# Design review: a minibinder against a DUF2203 protein

The starting design was a helical minibinder of 94 residues, set against a DUF2203 domain-containing protein from a Chloroflexota bacterium. Every structure and binding effect described here was computed, not measured.

Target sequence: MPQFTRAEAEALLPRVRPLLEDLKRRKATYDARPSPPVASEIEALLRELAELRVEVKDLDSGLIDFRTQRSGEEVYLCWRLGEGDRIAWWHTLEGGFAARRPLVEN

Starting binder: SSPISQLIKEIISRLFQALIKSRDSPEFKDEIRRIMRLARELIRMIKEEEEDDDDEDEIKSFYRHLFFAIQMLQNLVEDDEELQEELRKVMREV

Modelled complex:
């Protein structure tokens, strides 16, 4: 079963964006003043994102990956808060954000 | 700022990372066991501080963080009987 097409991942962004904004905000609160209630809020947000099959890679920036296929190889579609309504990047499972490359489309 | 507070932060950070990892990965069990070892160290440190410190509010805060960490661990290992038994051993040290 394919994980996500680009279109499927983009269709999730309206649901994912507010969760990531909240996650980023709660993480900043936790770092400034750690407490179990704030940590519990972060856990709940991470679980909700995991149920959507969104892989959070950095809580502070709202960096996420979606599993996809590219030429028969499993890779990540890569998106971060502030990058708008389109997913423009991909990278290998090993490469991460620093190695991401632009998606080329007609 | 304290050694206990720093250990709490490490445990919780590792728990957040464990939540985003695939539970099917072989590295998941190793990470859970690492967190359990840190939790045992945290229990030991809280108990030592409790004997030497009369700041009851600070000690209560440490225990609240410990119990939250244990709750996260319980949820993470809910489908793994071996890890559940290992966690029960950690909980008996509290």

The binder met the target with its first and third helices. On helix 1, K9 lay against target P34, I12 against Y30, and F16 among A39, I42, L46 and L59. Binder L19 covered target E43, L46 and R47, and I20 reached L46 and V56, while loop residue R23 sat near the like-charged target R47. On helix 3, H65 touched target S35 and P36, F68 touched P36, A39 and S40, and M72 touched E43.

Each design was made from the best so far, called the working design, and compared with it.

## M to N at position 72

This replacement removed the helix 3 methionine that rested on target E43. The variant's predicted affinity rose above that of the start, and it became the working design.

N72 only grazed target R47, and the binder shifted. Its L15 and F16 gained target E43 and F62 gained S35, while F16 left L59 and F68 left A39 and S40. The benefit probably came from this reseating more than from asparagine's own contact.

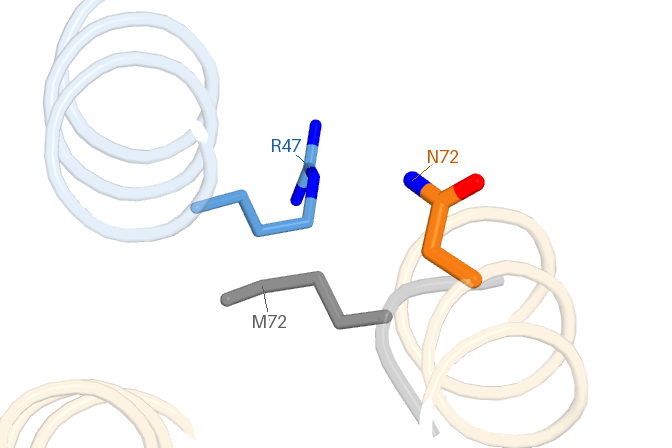
M to N at position 72 near target R47, with the old binder laid onto the new pose, the old side chain gray, the new one orange and target residues blue. Only one of the repeated predictions is pictured each time, with dashes for its possible hydrogen bonds; some don't hold up in repeat predictions, and the text doesn't count them.

## S to R at position 22, D to E at 24, H to W at 65

In the binder's loop, S22 brushed target R67 and D24 had no lasting contact. H65 lay on target P36, A39 and S40 and hydrogen-bonded to E43. Following these replacements, the binder was expected to bind far less tightly.

No reliable pose emerged. Losing the histidine's hydrogen bond may have mattered, but this design could not separate the three changes.

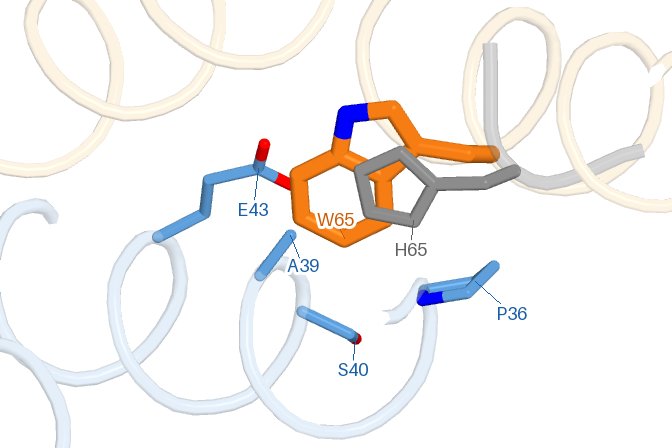
H to W at position 65, laid onto the earlier pose, with target P36, A39, S40 and E43.

## I to L at position 12, L to K at 15, D to W at 24

Binder I12 lightly touched target Y30, A39 and E43, L15 leaned on E43, and D24 was free of the target. In the prediction, the set appeared highly detrimental to binding.

The binder found no convincing placement. Lysine might have paired with target E43, but any such benefit did not rescue the combination.

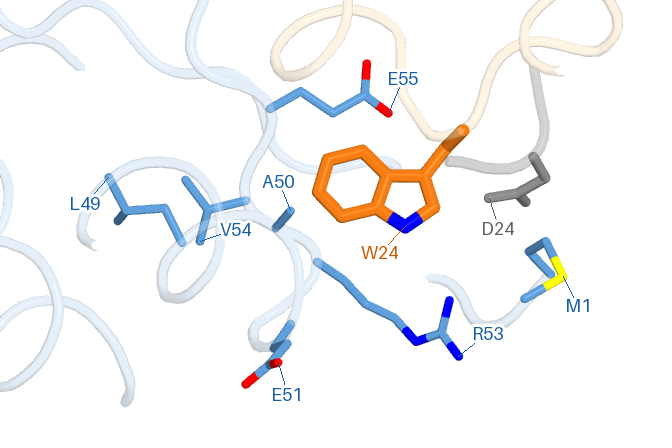
D to W at position 24, laid onto the earlier pose, near target M1, A50, R53 and E55.

## H to W at position 65

Here the histidine on target P36, A39, S40 and E43 was replaced alone. The computed effect on binding was strongly detrimental.

The pose became uncertain. Tryptophan is larger and cannot reproduce histidine's hydrogen-bonding geometry, so it plausibly disrupted the link to E43 in this seating.

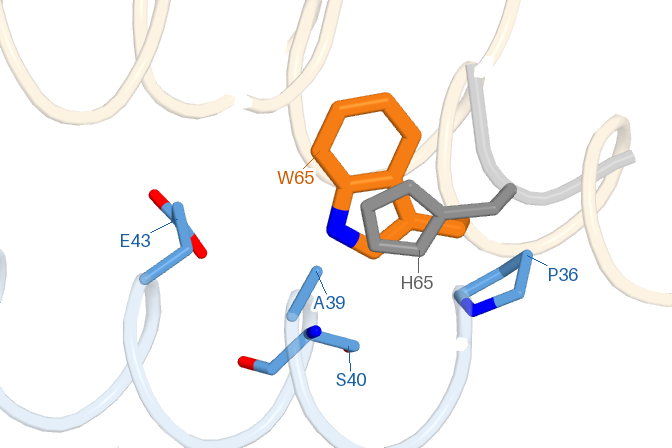
H to W at position 65 with target P36, A39, S40 and E43.

## S to K at position 25

Binder S25, in the loop, made no persistent target contact. Given lysine there, the binder was predicted to bind much worse.

No dependable complex was obtained. Lost contacts could not explain this, although an altered loop shape might.

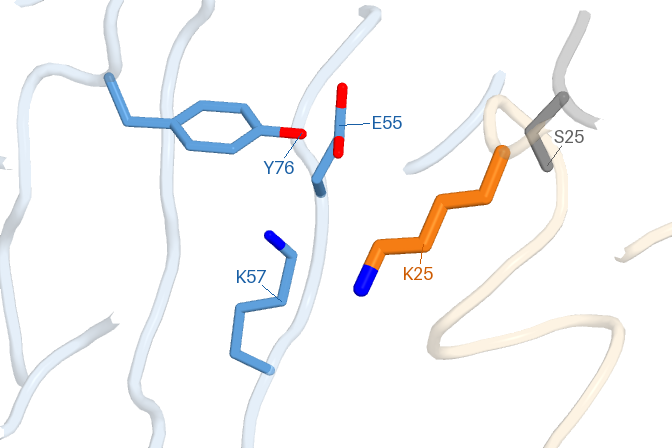
S to K at position 25, laid onto the earlier pose, near target E55, K57 and Y76.

## E to K at position 41

Binder E41 sat on helix 2, away from the target. The variant's predicted affinity sank far below that of the working design.

Its placement was unresolved. The contacts offered no reason, though so large a response to a remote charge reversal suggested a fragile pose.

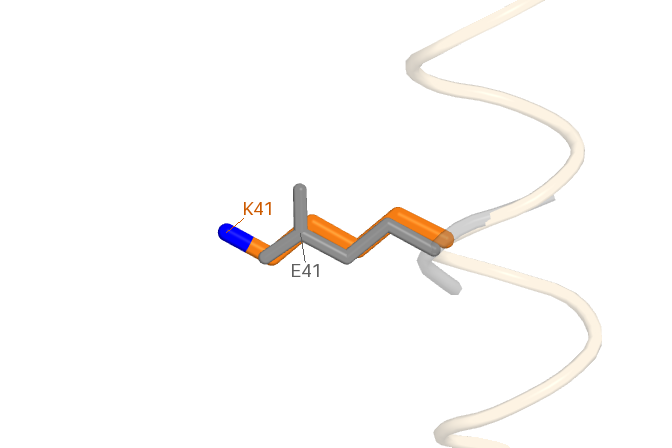
E to K at position 41, laid onto the earlier pose, with no target residue close enough to draw.

## D to E at position 24, F to Y at 62, L to F at 76

Of these binder residues, only F62 engaged the target, along P34, S35 and P36. With the replacements, the binder was expected to hold the target much less tightly.

There was no trustworthy pose. Tyrosine's hydroxyl may have suited the proline-rich patch poorly, but it was not tested alone.

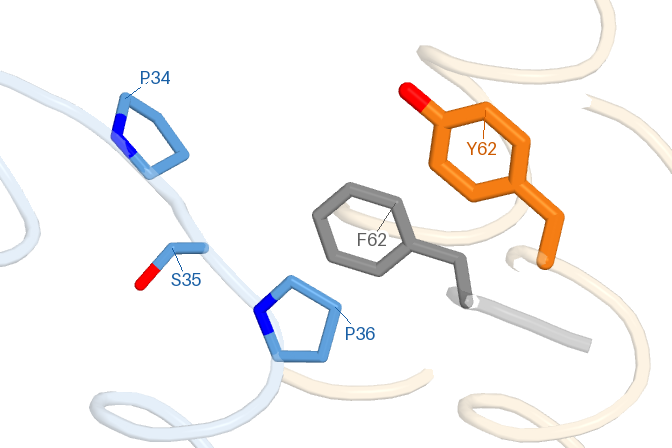
F to Y at position 62, laid onto the earlier pose, with target P34, S35 and P36.

## R to I at position 23, S to A at 61, F to M at 62

Binder R23 skimmed target A50, S61 skimmed P36, and F62 covered P34 to P36. Together the replacements appeared very harmful to modelled binding.

The complex did not settle. Losing a flat ring against the prolines was one possible cause among the three changes.

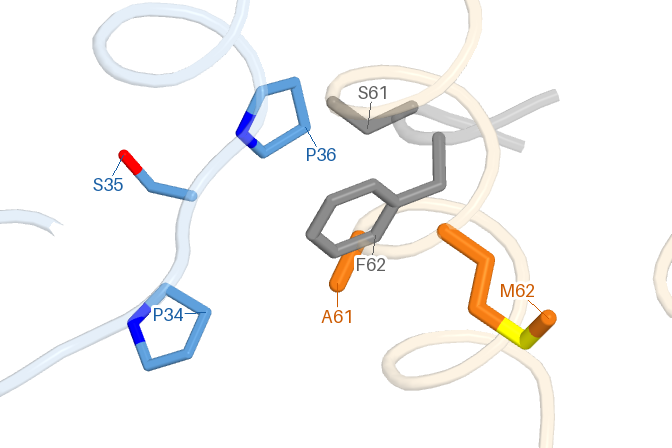
F to M at position 62 and S to A at 61, laid onto the earlier pose, with target P34, S35 and P36.

## F to V at position 16

Binder F16 nestled among target Y30, A39, I42 and E43. The predicted effect of valine was severely unfavorable.

No clear binding mode remained. A short, branched side chain probably could not fill this largely hydrophobic hollow, and valine is also a weaker helix former.

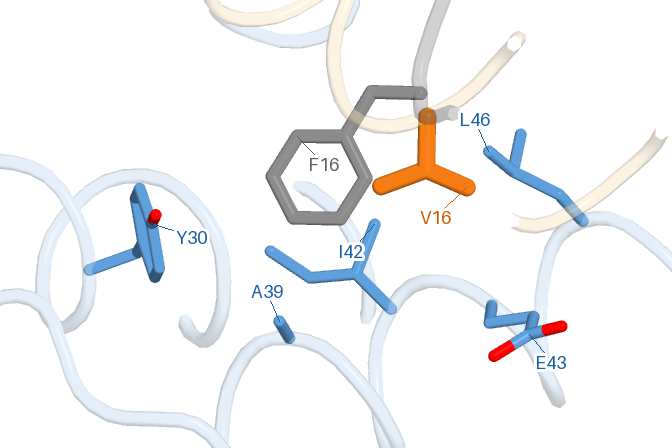
F to V at position 16 with target Y30, A39, I42, E43 and L46.

## L to F at position 15, D to N at 24, F to I at 62

Binder L15 rested on target E43 and F62 on P34 to P36, while D24 had no steady partner. With this set, the model indicated that the binder would bind worse.

It adopted a different pose, in which F15 just reached target Y30 and neither N24 nor I62 held a contact. Giving up two packing sites likely contributed.

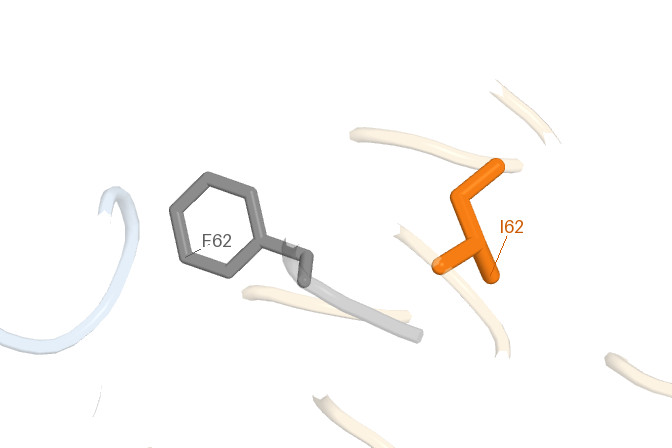
F to I at position 62, with the old binder laid onto the new pose and no target residue close enough to draw.

## I to L at position 12, D to N at 24, F to Y at 62

Binder I12 grazed target Y30, A39 and E43, D24 was unengaged, and F62 lay along P34 to P36. The variant's computed affinity fell well below the working design's.

No credible pose formed. Every design that altered F62 had scored lower, but each carried other replacements, so the ring's importance remained an inference.

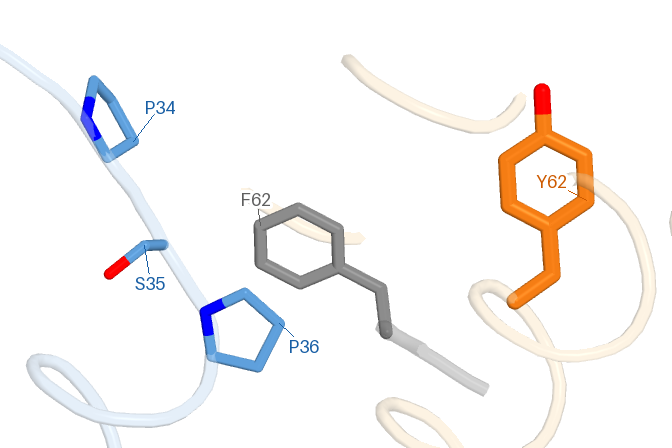
F to Y at position 62, laid onto the earlier pose, with target P34, S35 and P36.

## S to D at position 13

Binder S13, on helix 1, had no regular contact with the target. After this replacement, the binder was expected to bind about as tightly as before.

D13 made no contact either, which presumably made its charge tolerable. The working design stayed unchanged.

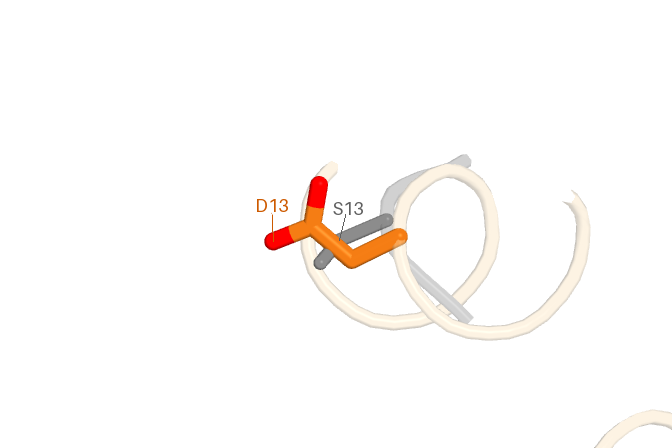
S to D at position 13, with no target residue close enough to draw.

## I to A at position 20, S to R at 22, N to F at 72

Binder I20 lay against target L46 and V56, S22 brushed R67, and N72 brushed R47. The combination appeared beneficial to predicted binding and became the working design.

The pose shifted. A20 packed against target V56 and formed a backbone-to-backbone hydrogen bond with it, perhaps because the smaller side chain let the helix approach that strand. R22 made a salt bridge with target E74 and lay along R67 despite their like charges, while F72 covered E43.

Binder F16 regained target L59, and F68 settled on P36 and A39. L15 and F16 left E43, and F62 left S35. No single replacement could take the credit.

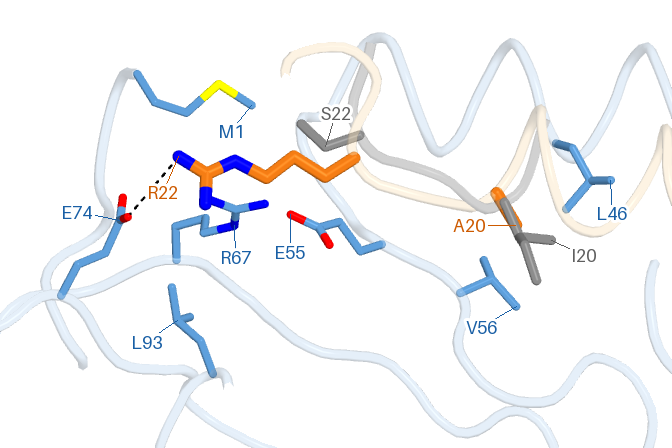
I to A at position 20 and S to R at 22, with target residues including L46, V56, R67 and E74.

## S to R at position 5

Binder S5, early in helix 1, did not steadily touch the target. The modelled effect on binding was favorable, and R5 was carried forward.

Arginine made no lasting contact either, so the interface did not explain the gain.

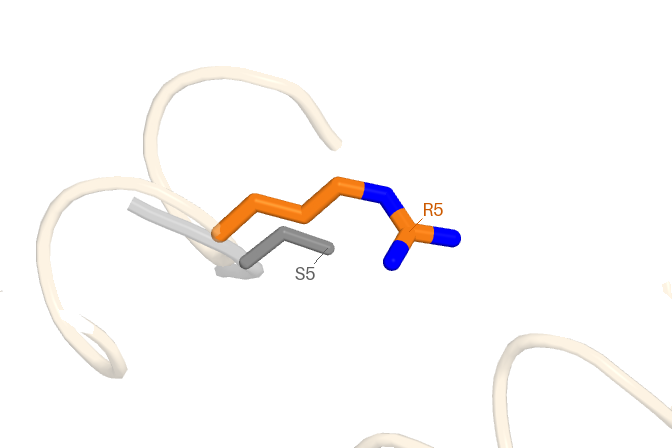
S to R at position 5, with no target residue close enough to draw.

## L to M at position 19

Binder L19 spanned target E43, L46 and R47. Given methionine, the binder was predicted to bind far worse.

M19 kept L46 and R47 but lost E43. The A20 backbone bond to target V56 and the R22 salt bridge to E74 also disappeared, and R23 moved away from R47. Leucine's branched shape probably braced the end of the helix better than flexible methionine did.

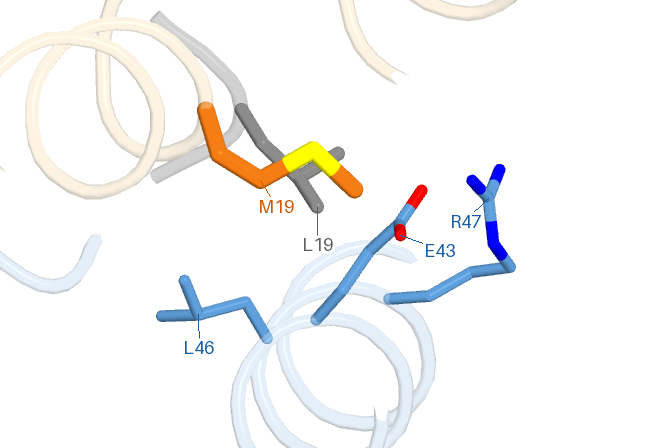
L to M at position 19 with target E43, L46 and R47.

## H to W at position 65

In the current pose, binder H65 touched only target P36. The tryptophan variant's predicted affinity rose above the working design's, and it took over that role.

W65 spread across target Y30, P34, S35, P36 and A39, and binder N75 gained a hydrogen bond to E43. The same replacement had been strongly unfavorable earlier. By now histidine had no bond to E43 to lose, and the shifted binder apparently left room for a broad ring against the prolines.

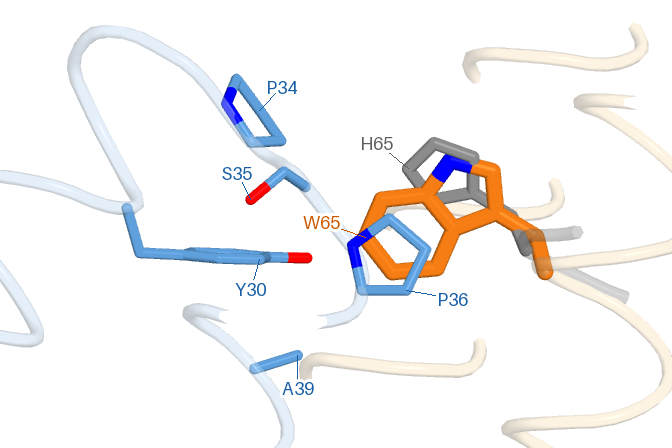
H to W at position 65 with target Y30, P34, S35, P36 and A39.

## Q to K at position 71

Binder Q71, on helix 3, had no stable target contact. Following the replacement, the binder was expected to bind less tightly, so glutamine stayed.

K71 made no contact, yet the hydrogen bonds from binder A20 to target V56 and from N75 to E43 were lost. The effect seemed indirect, and its cause was unclear.

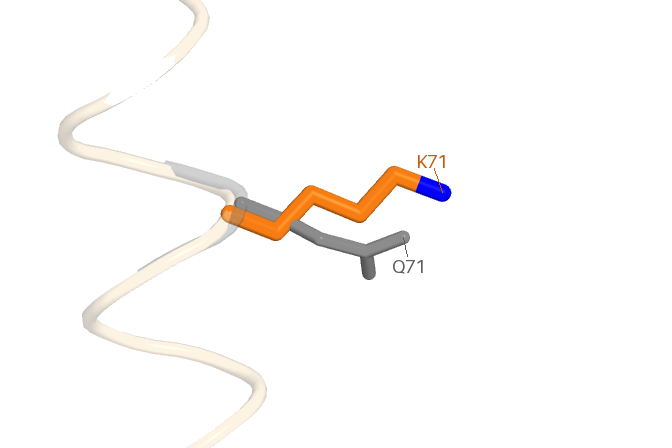
Q to K at position 71, with no target residue close enough to draw.

## The final design

The best design carried R5, A20, R22, W65 and F72. It was predicted to bind far better than the start, with a confidently modelled interface.

Final binder: SSPIRQLIKEIISRLFQALAKRRDSPEFKDEIRRIMRLARELIRMIKEEEEDDDDEDEIKSFYRWLFFAIQFLQNLVEDDEELQEELRKVMREV

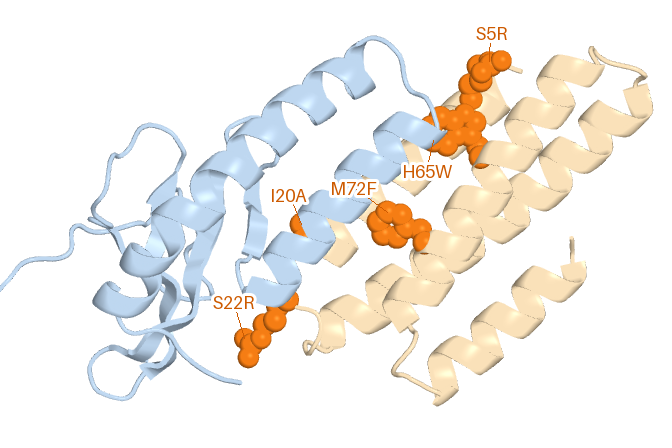
The final complex, with the target pale blue, the binder pale orange and side chains that differ from the start as orange spheres.

## What the target wanted from a binder

The predictions favored a hydrophobic center on binder helix 1: a large aromatic at position 16 against target Y30, A39, I42, L46 and L59, and leucine at 19 across E43, L46 and R47. On helix 3, they favored tryptophan at 65 over target Y30 and P34 to P36, but only once the binder had shifted. Beside it, F68 covered target A39 and S40, and N75 hydrogen-bonded to E43.

A small residue at binder position 20 beside target V56, arginine at 22 facing E74 and phenylalanine at 72 over E43 were favored as a set. Binder D24 completed the edge, packing on target M1 and forming a salt bridge with R67.

The predictions argued against valine at binder position 16, methionine at 19, lysine at 25, 41 or 71 and, less certainly, replacing F62. Positions outside the interface were not reliably safe to change, and a replacement's predicted value could reverse when the pose moved.